Side-chain substitutions in a minibinder against a plasmid stabilization protein

The target is a plasmid stabilization protein from Alphaproteobacteria.

Target sequence: MPRLILTERAVADVERCRTFLAERDHRASTRAAAAIADALRRLTANPAIGRPVGARPPFRELVIPFGTTGYVALYTLDADDDAVVILALRHQREAGY

Starting binder sequence, the first baseline: SSERSIRVYEYDDRIVLVKVKFARPVNFRGLDFSELSEVFRRLGSEAQVSLMSSSESRSKELYLVLEEPVDEEELRRAVREALRRQGIEVAED

All structures and outcomes here are computed predictions, not laboratory measurements.

1. The first step puts tyrosine in place of both binder Leu17, which rests against target Phe59 and Thr76, and binder Ser53, which hydrogen-bonds to the backbone of target Leu4. The interaction is predicted to keep the strength of the baseline, which stays unchanged. Tyr17 additionally reaches target Pro58 and Leu87, while Tyr53 makes no lasting contact, so a gain and a loss may cancel.

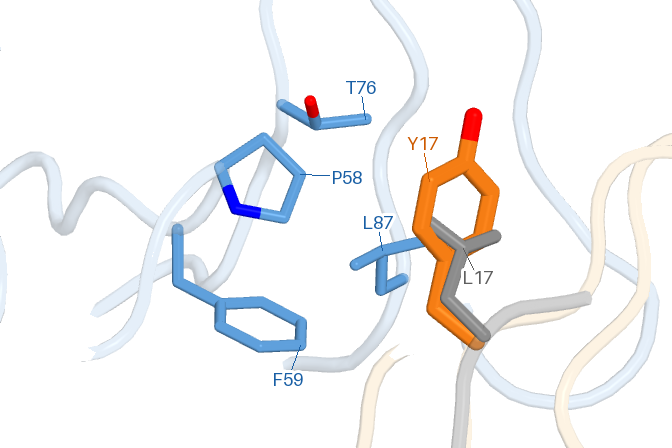
Tyrosine (orange) in place of binder Leu17 (gray), with target Pro58, Phe59, Thr76 and Leu87 in blue. These views use one predicted model apiece and draw its polar contacts as dashes; the text follows the consensus of the predictions, so the two can differ.

2. Aspartate replaces binder Glu10, which grazes target Arg56 and Phe59, and glutamate replaces Ser50, which grazes target Ile5, Leu6 and Thr7. Predicted engagement is greatly reduced, and both are dropped. No reliable pose emerges, so contacts cannot explain the loss.

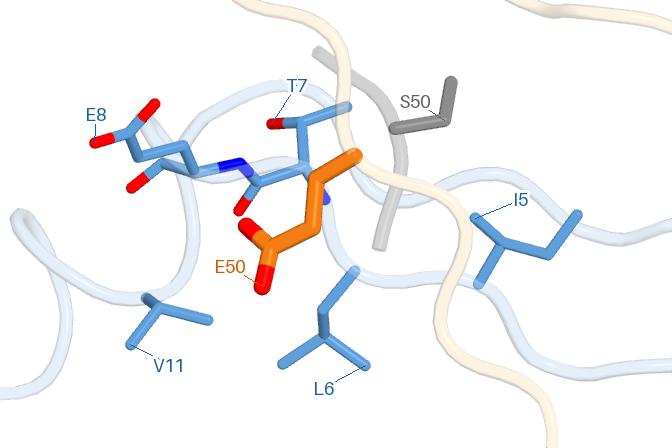
Glutamate in place of binder Ser50, near target Ile5, Leu6, Thr7 and Glu8.

3. Methionine replaces binder Leu51, which contacts target Glu8 and shares a backbone hydrogen bond with target Leu6. Leucine replaces Met52, which brushes target Arg3 and Ile5. Modelled binding is essentially unaffected, and neither is kept. Both new residues touch the target only lightly, suggesting that Leu51's original contacts are dispensable.

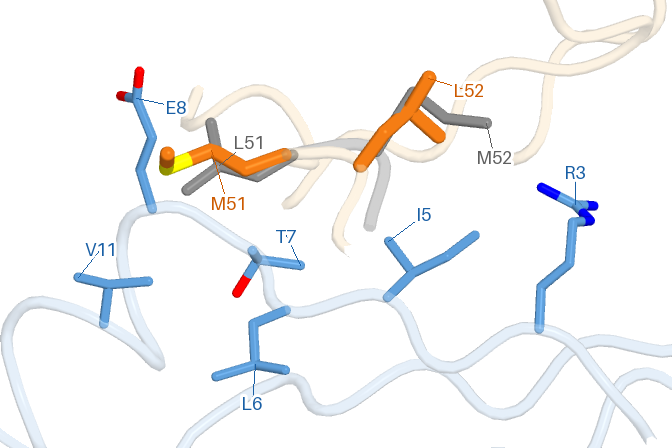
Methionine and leucine in place of binder Leu51 and Met52, near target Ile5 through Glu8.

4. Proline goes in place of binder Glu10, at the edge of target Arg56 and Phe59, and lysine in place of Phe33, a helix residue without stable target contact. The computed interaction gains strength, and both enter the baseline. Lys33 forms a salt bridge with target Glu8, as binder Lys21 does with target Asp81, while Pro10 only skims target Phe59. Charge pairing is a plausible cause, though neither substitution is tested alone.

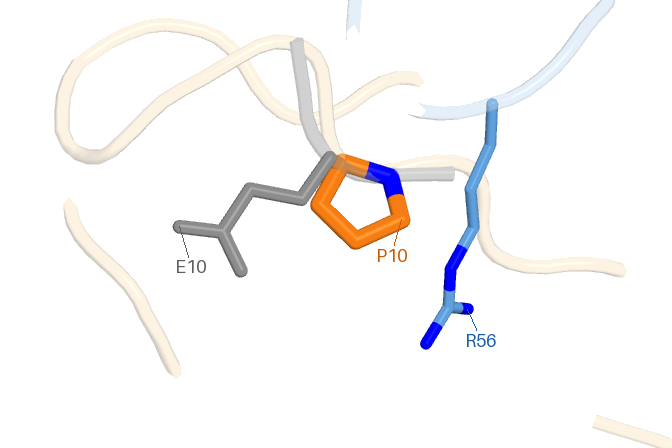
Proline in place of binder Glu10, near target Arg56.

5. Glutamate replaces binder Ile15, which lies against target Arg9, Leu74 and Tyr97, and aspartate replaces Ser59, a loop residue grazing target Arg3. Predicted engagement falls sharply, and the baseline stands. There is no dependable pose, but burying a charge against target Leu74 would probably be costly.

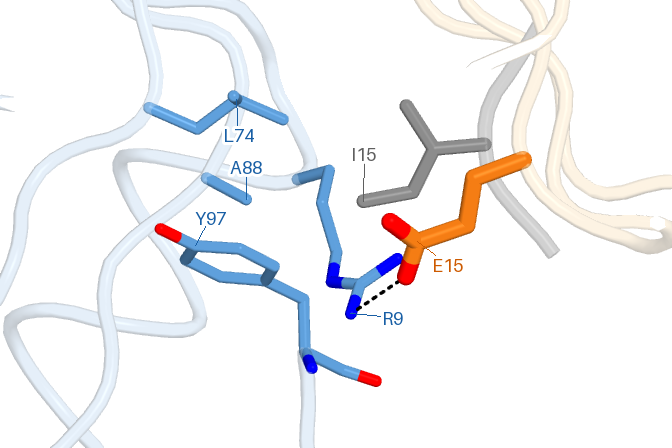
Glutamate in place of binder Ile15, near target Arg9, Leu74 and Tyr97.

6. On the binder's fourth strand, lysine replaces Glu61, which pairs with target Arg3 but abuts the like-charged Asp81. Aspartate replaces Tyr63, which covers target Ile5, Asp78 and Val85 and hydrogen-bonds to Asp78. Binding is expected to suffer, and the pair is discarded. Lys61 bridges to target Asp78 and Asp80, but Asp63 brings negative charge near Asp78, and binder Lys19 loses its salt bridges. Repulsion and lost aromatic packing likely outweigh the new pairing.

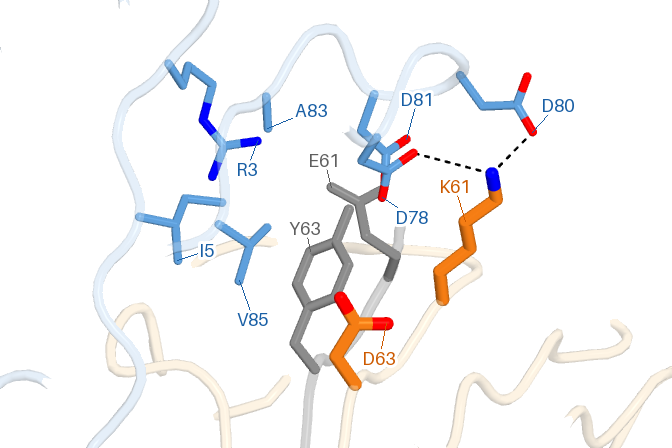
Lysine and aspartate in place of binder Glu61 and Tyr63, near target Asp78, Asp80 and Val85.

7. Valine replaces binder Tyr9, which leans on target Pro58 and Phe59, and alanine replaces Glu61, beside target Arg3 and Asp81. The modelled interaction holds about the same strength, so the baseline remains. Val9 retains target Phe59, which may be the contact that matters. Ala61 sheds both an attraction and a repulsion, perhaps an even trade.

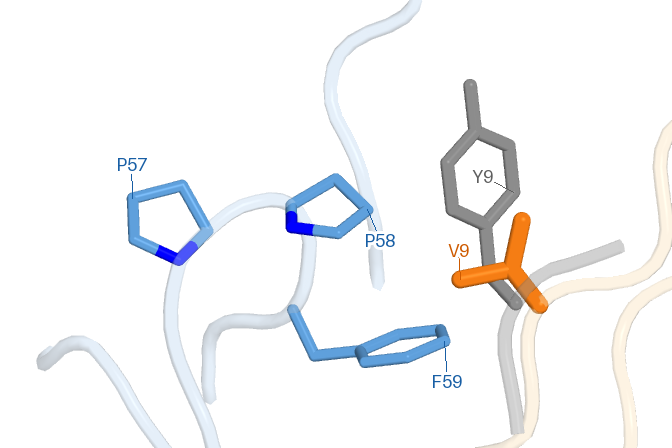
Valine in place of binder Tyr9, near target Pro57, Pro58 and Phe59.

8. Aspartate goes in place of binder Glu61, the partner of target Arg3, and isoleucine in place of Val65, which touches target Thr7. Computed engagement is reduced, and neither is retained. The binder shifts, with Ile65 meeting target Arg9 and Asp61 lying near target Asp78 and Asp80. The shorter acid appears to keep a repulsion while losing the salt bridge.

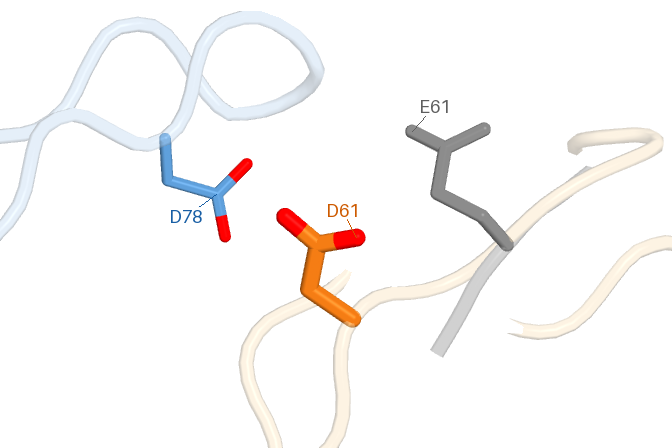
Aspartate in place of binder Glu61, near target Asp78, with the old binder overlaid on the new pose.

9. Glutamate replaces binder Tyr11, nestled against target Phe59, Leu74 and Tyr97, and isoleucine again replaces Val65 beside target Thr7. Predicted binding suffers severely, and both are dropped. No trustworthy pose results. Since step 8 loses less with Ile65, suspicion falls on exchanging a ring for a charge at a hydrophobic patch.

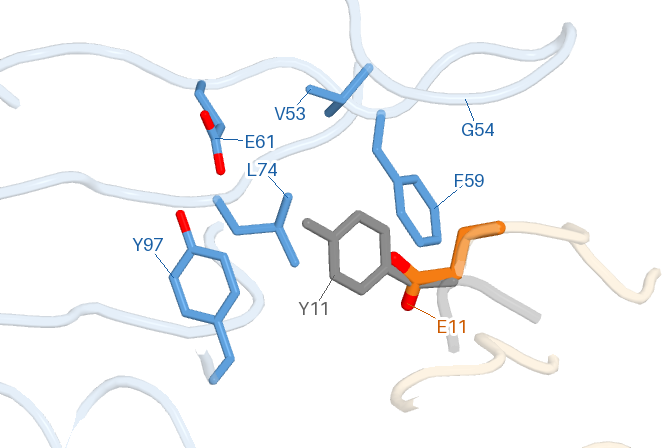
Glutamate in place of binder Tyr11, near target Phe59, Glu61, Leu74 and Tyr97.

10. Proline replaces binder Glu56, a loop residue brushing target Arg3, and phenylalanine replaces Tyr63, which hydrogen-bonds to target Asp78. The interaction is predicted to lose strength, leaving the baseline intact. In a shifted pose, Phe63 still touches target Asp78 and Val85 but loses Ile5 and the hydrogen bond, and binder Lys19 loses its salt bridges. The hydroxyl may help position the strand, although the proline could also contribute.

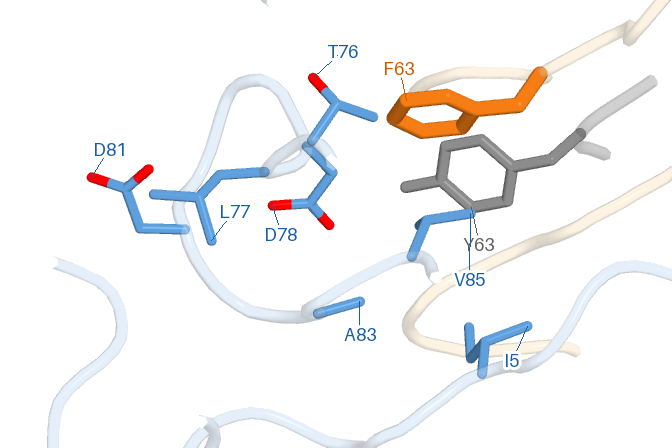
Phenylalanine in place of binder Tyr63, near target Ile5, Asp78 and Val85.

11. Phenylalanine replaces binder Pro10 and tyrosine replaces Gln48, residues that merely skim target Phe59 and Glu8, respectively. Modelled engagement is far lower, and neither is kept. Tyr48 settles against target Glu8 and Arg9, and Phe10 stays peripheral. Elsewhere, salt bridges to target Arg3 and Asp81 and a contact with Ile5 disappear, which may partly explain the decline.

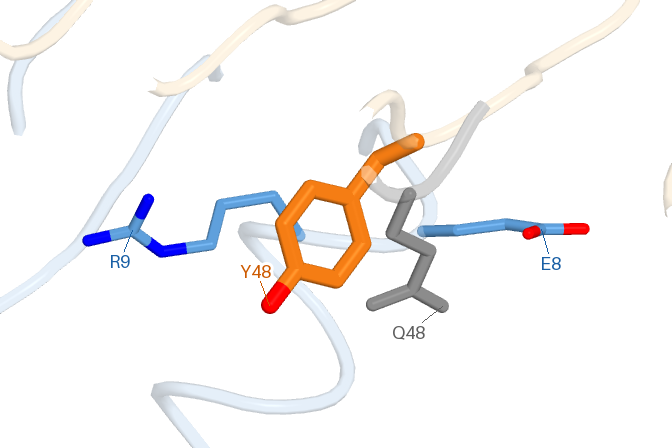
Tyrosine in place of binder Gln48, near target Glu8 and Arg9.

12. Tyrosine replaces binder Val49, in a loop grazing target Glu8, and arginine replaces Tyr63, which spans target Ile5, Asp78 and Val85. Binding is computed to suffer, and the baseline holds. Tyr49 adds little contact. Arg63 pairs with target Asp78 and Asp81 but leaves Ile5, suggesting that complementary charge cannot stand in for the ring's fit.

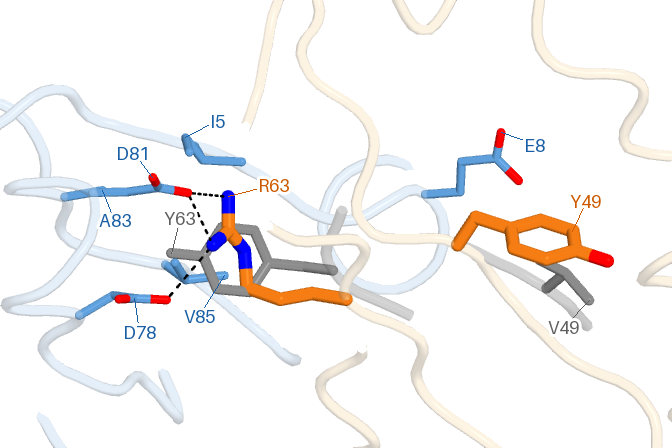
Tyrosine and arginine in place of binder Val49 and Tyr63, near target Glu8, Asp78 and Asp81.

13. Methionine goes in place of binder Tyr11, which contacts target Phe59, Leu74 and Tyr97, and asparagine in place of Leu51, now only brushing target Glu8. The predicted interaction loses much of its strength, and both are discarded. Met11 reaches target Val53, Phe59 and Leu74 but not Tyr97, while Asn51 makes only faint contacts. A flexible chain may fill this patch less well than a ring, though asparagine could also unsettle the third strand.

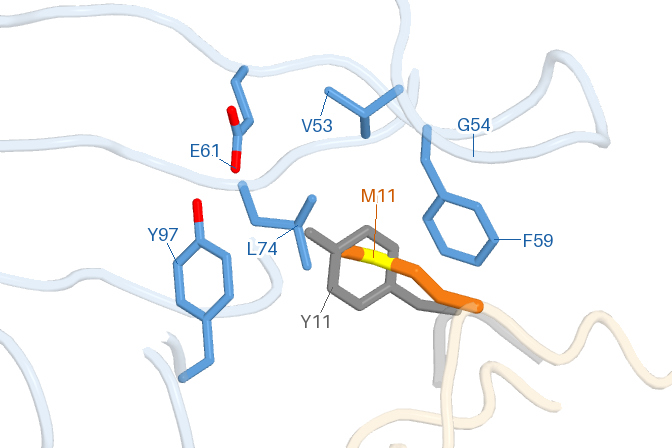
Methionine in place of binder Tyr11, near target Val53, Phe59, Leu74 and Tyr97.

14. Isoleucine replaces binder Leu17, which sits on target Phe59, Thr76 and Leu87, and phenylalanine returns in place of Lys33, the partner of target Glu8. Expected engagement drops steeply, and neither is carried forward. The binder cannot be placed reliably. Phenylalanine cannot form the salt bridge, and isoleucine's branching may fit poorly, but the effects are inseparable.

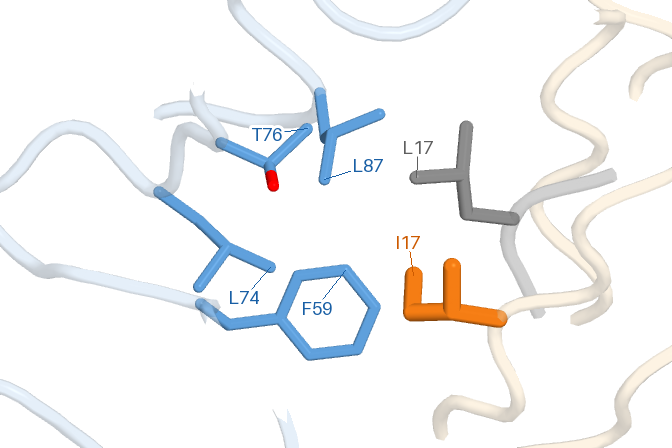
Isoleucine in place of binder Leu17, near target Phe59, Thr76 and Leu87.

15. Tyrosine replaces both binder Ile15, against target Arg9, Leu74 and Tyr97, and binder Glu56, at the fringe of target Arg3. Modelled binding suffers heavily, and the baseline is unchanged. Without a credible pose, crowding by the larger ring at position 15 remains a conjecture.

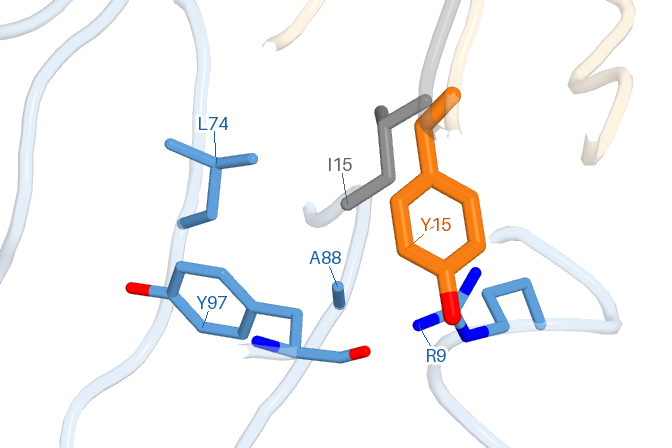
Tyrosine in place of binder Ile15, overlaid on the earlier pose near target Arg9, Leu74 and Tyr97.

16. Tyrosine replaces binder Leu17, on target Phe59, Thr76 and Leu87, and phenylalanine replaces Glu61, beside target Arg3 and Asp81. The interaction is predicted to gain strength, and both join the baseline. Tyr17 adds target Pro58, and Phe61 lies against target Asp80 and Asp81 without charge repulsion. Binder Lys19 now pairs with Asp80, and binder Tyr63 moves its hydrogen bond to Asp81. Broader packing and charge relief may cooperate, since neither brings a gain alongside other substitutions in steps 1 and 7.

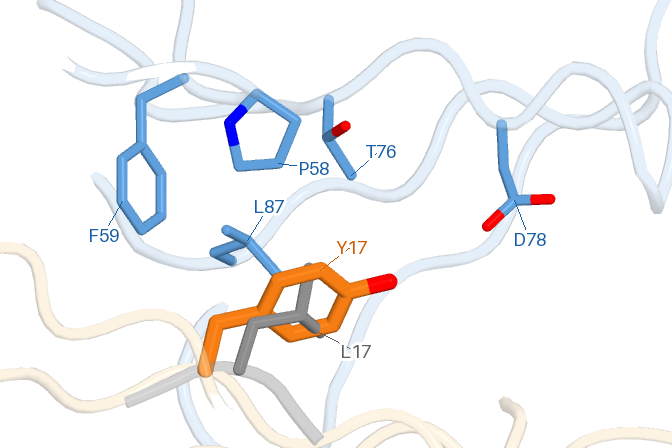
Tyrosine in place of binder Leu17, near target Pro58, Phe59, Thr76 and Leu87.

17. Lysine replaces binder Ile15, against target Arg9, Leu74 and Tyr97, and isoleucine replaces Tyr63, now on target Ile5, Asp81 and Val85. Computed engagement is greatly reduced, and both are dropped. The binder moves, leaving Ile63 on target Leu87, while Lys15 hydrogen-bonds to the backbone of target Tyr97 but approaches the positive Arg9. Repulsion and the loss of tyrosine's contacts probably both count.

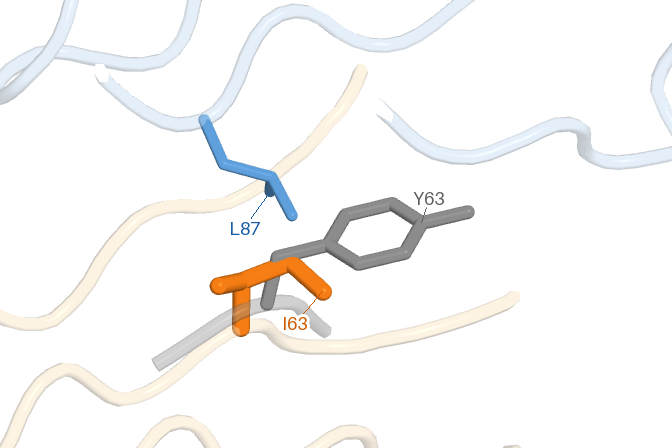
Isoleucine in place of binder Tyr63, near target Leu87, with the old binder overlaid on the new pose.

18. Leucine goes in place of binder Ile15, which touches target Arg9, Leu74 and Tyr97, and alanine in place of Met52, now against target Ile5. Predicted binding improves, and both are kept. Leu15 rests on target Leu74 alone, and Ala52 on target Thr7. These contacts do not explain the gain, though an easier steric fit is possible.

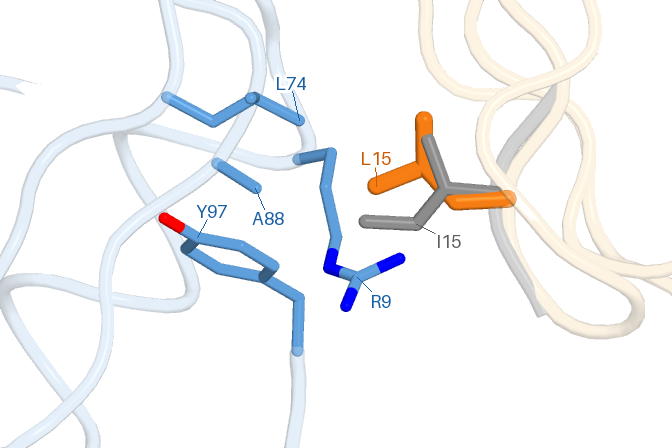
Leucine in place of binder Ile15, near target Arg9, Leu74 and Tyr97.

The design from step 18 is the best overall, with a confidently modelled interface and predicted binding far better than at the start. It carries Pro10, Leu15, Tyr17, Lys33, Ala52 and Phe61.

Final binder sequence: SSERSIRVYPYDDRLVYVKVKFARPVNFRGLDKSELSEVFRRLGSEAQVSLASSSESRSKFLYLVLEEPVDEEELRRAVREALRRQGIEVAED

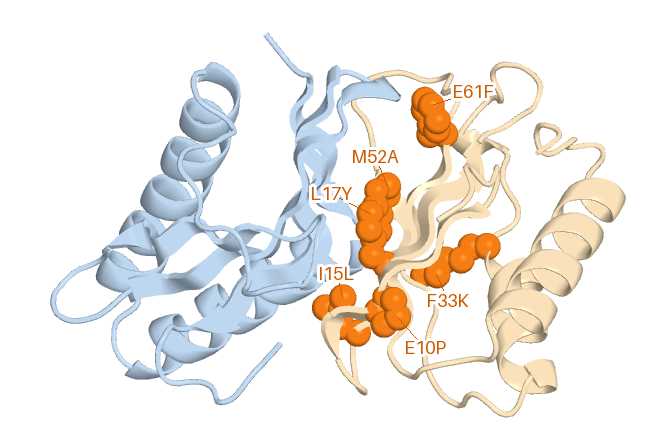
The final complex, with the target pale blue, the binder pale orange and side chains that differ from the start as orange spheres.

The predictions favor a binder that covers the target's hydrophobic surface around Phe59, Leu74, Leu87 and Tyr97, using tyrosines at binder positions 11 and 17 and a medium aliphatic residue such as leucine at 15. Position 9 seems to tolerate a smaller hydrophobic group. Facing target Asp78, Asp80 and Asp81, they favor lysine at 19, an uncharged residue such as phenylalanine at 61, and tyrosine at 63, which offers both packing and a hydrogen bond. Around target Thr7, Glu8 and Arg9, the favored binder uses a small Ala52, packing from Val65, a backbone hydrogen bond from Leu51, and salt bridges from Lys33 and Glu67.

The predictions disfavor charge or a bulky ring at binder position 15, replacement of Tyr11 or Tyr63, and aspartate facing the target's acidic cluster. Because every step changes two residues, these preferences remain inferences about individual positions.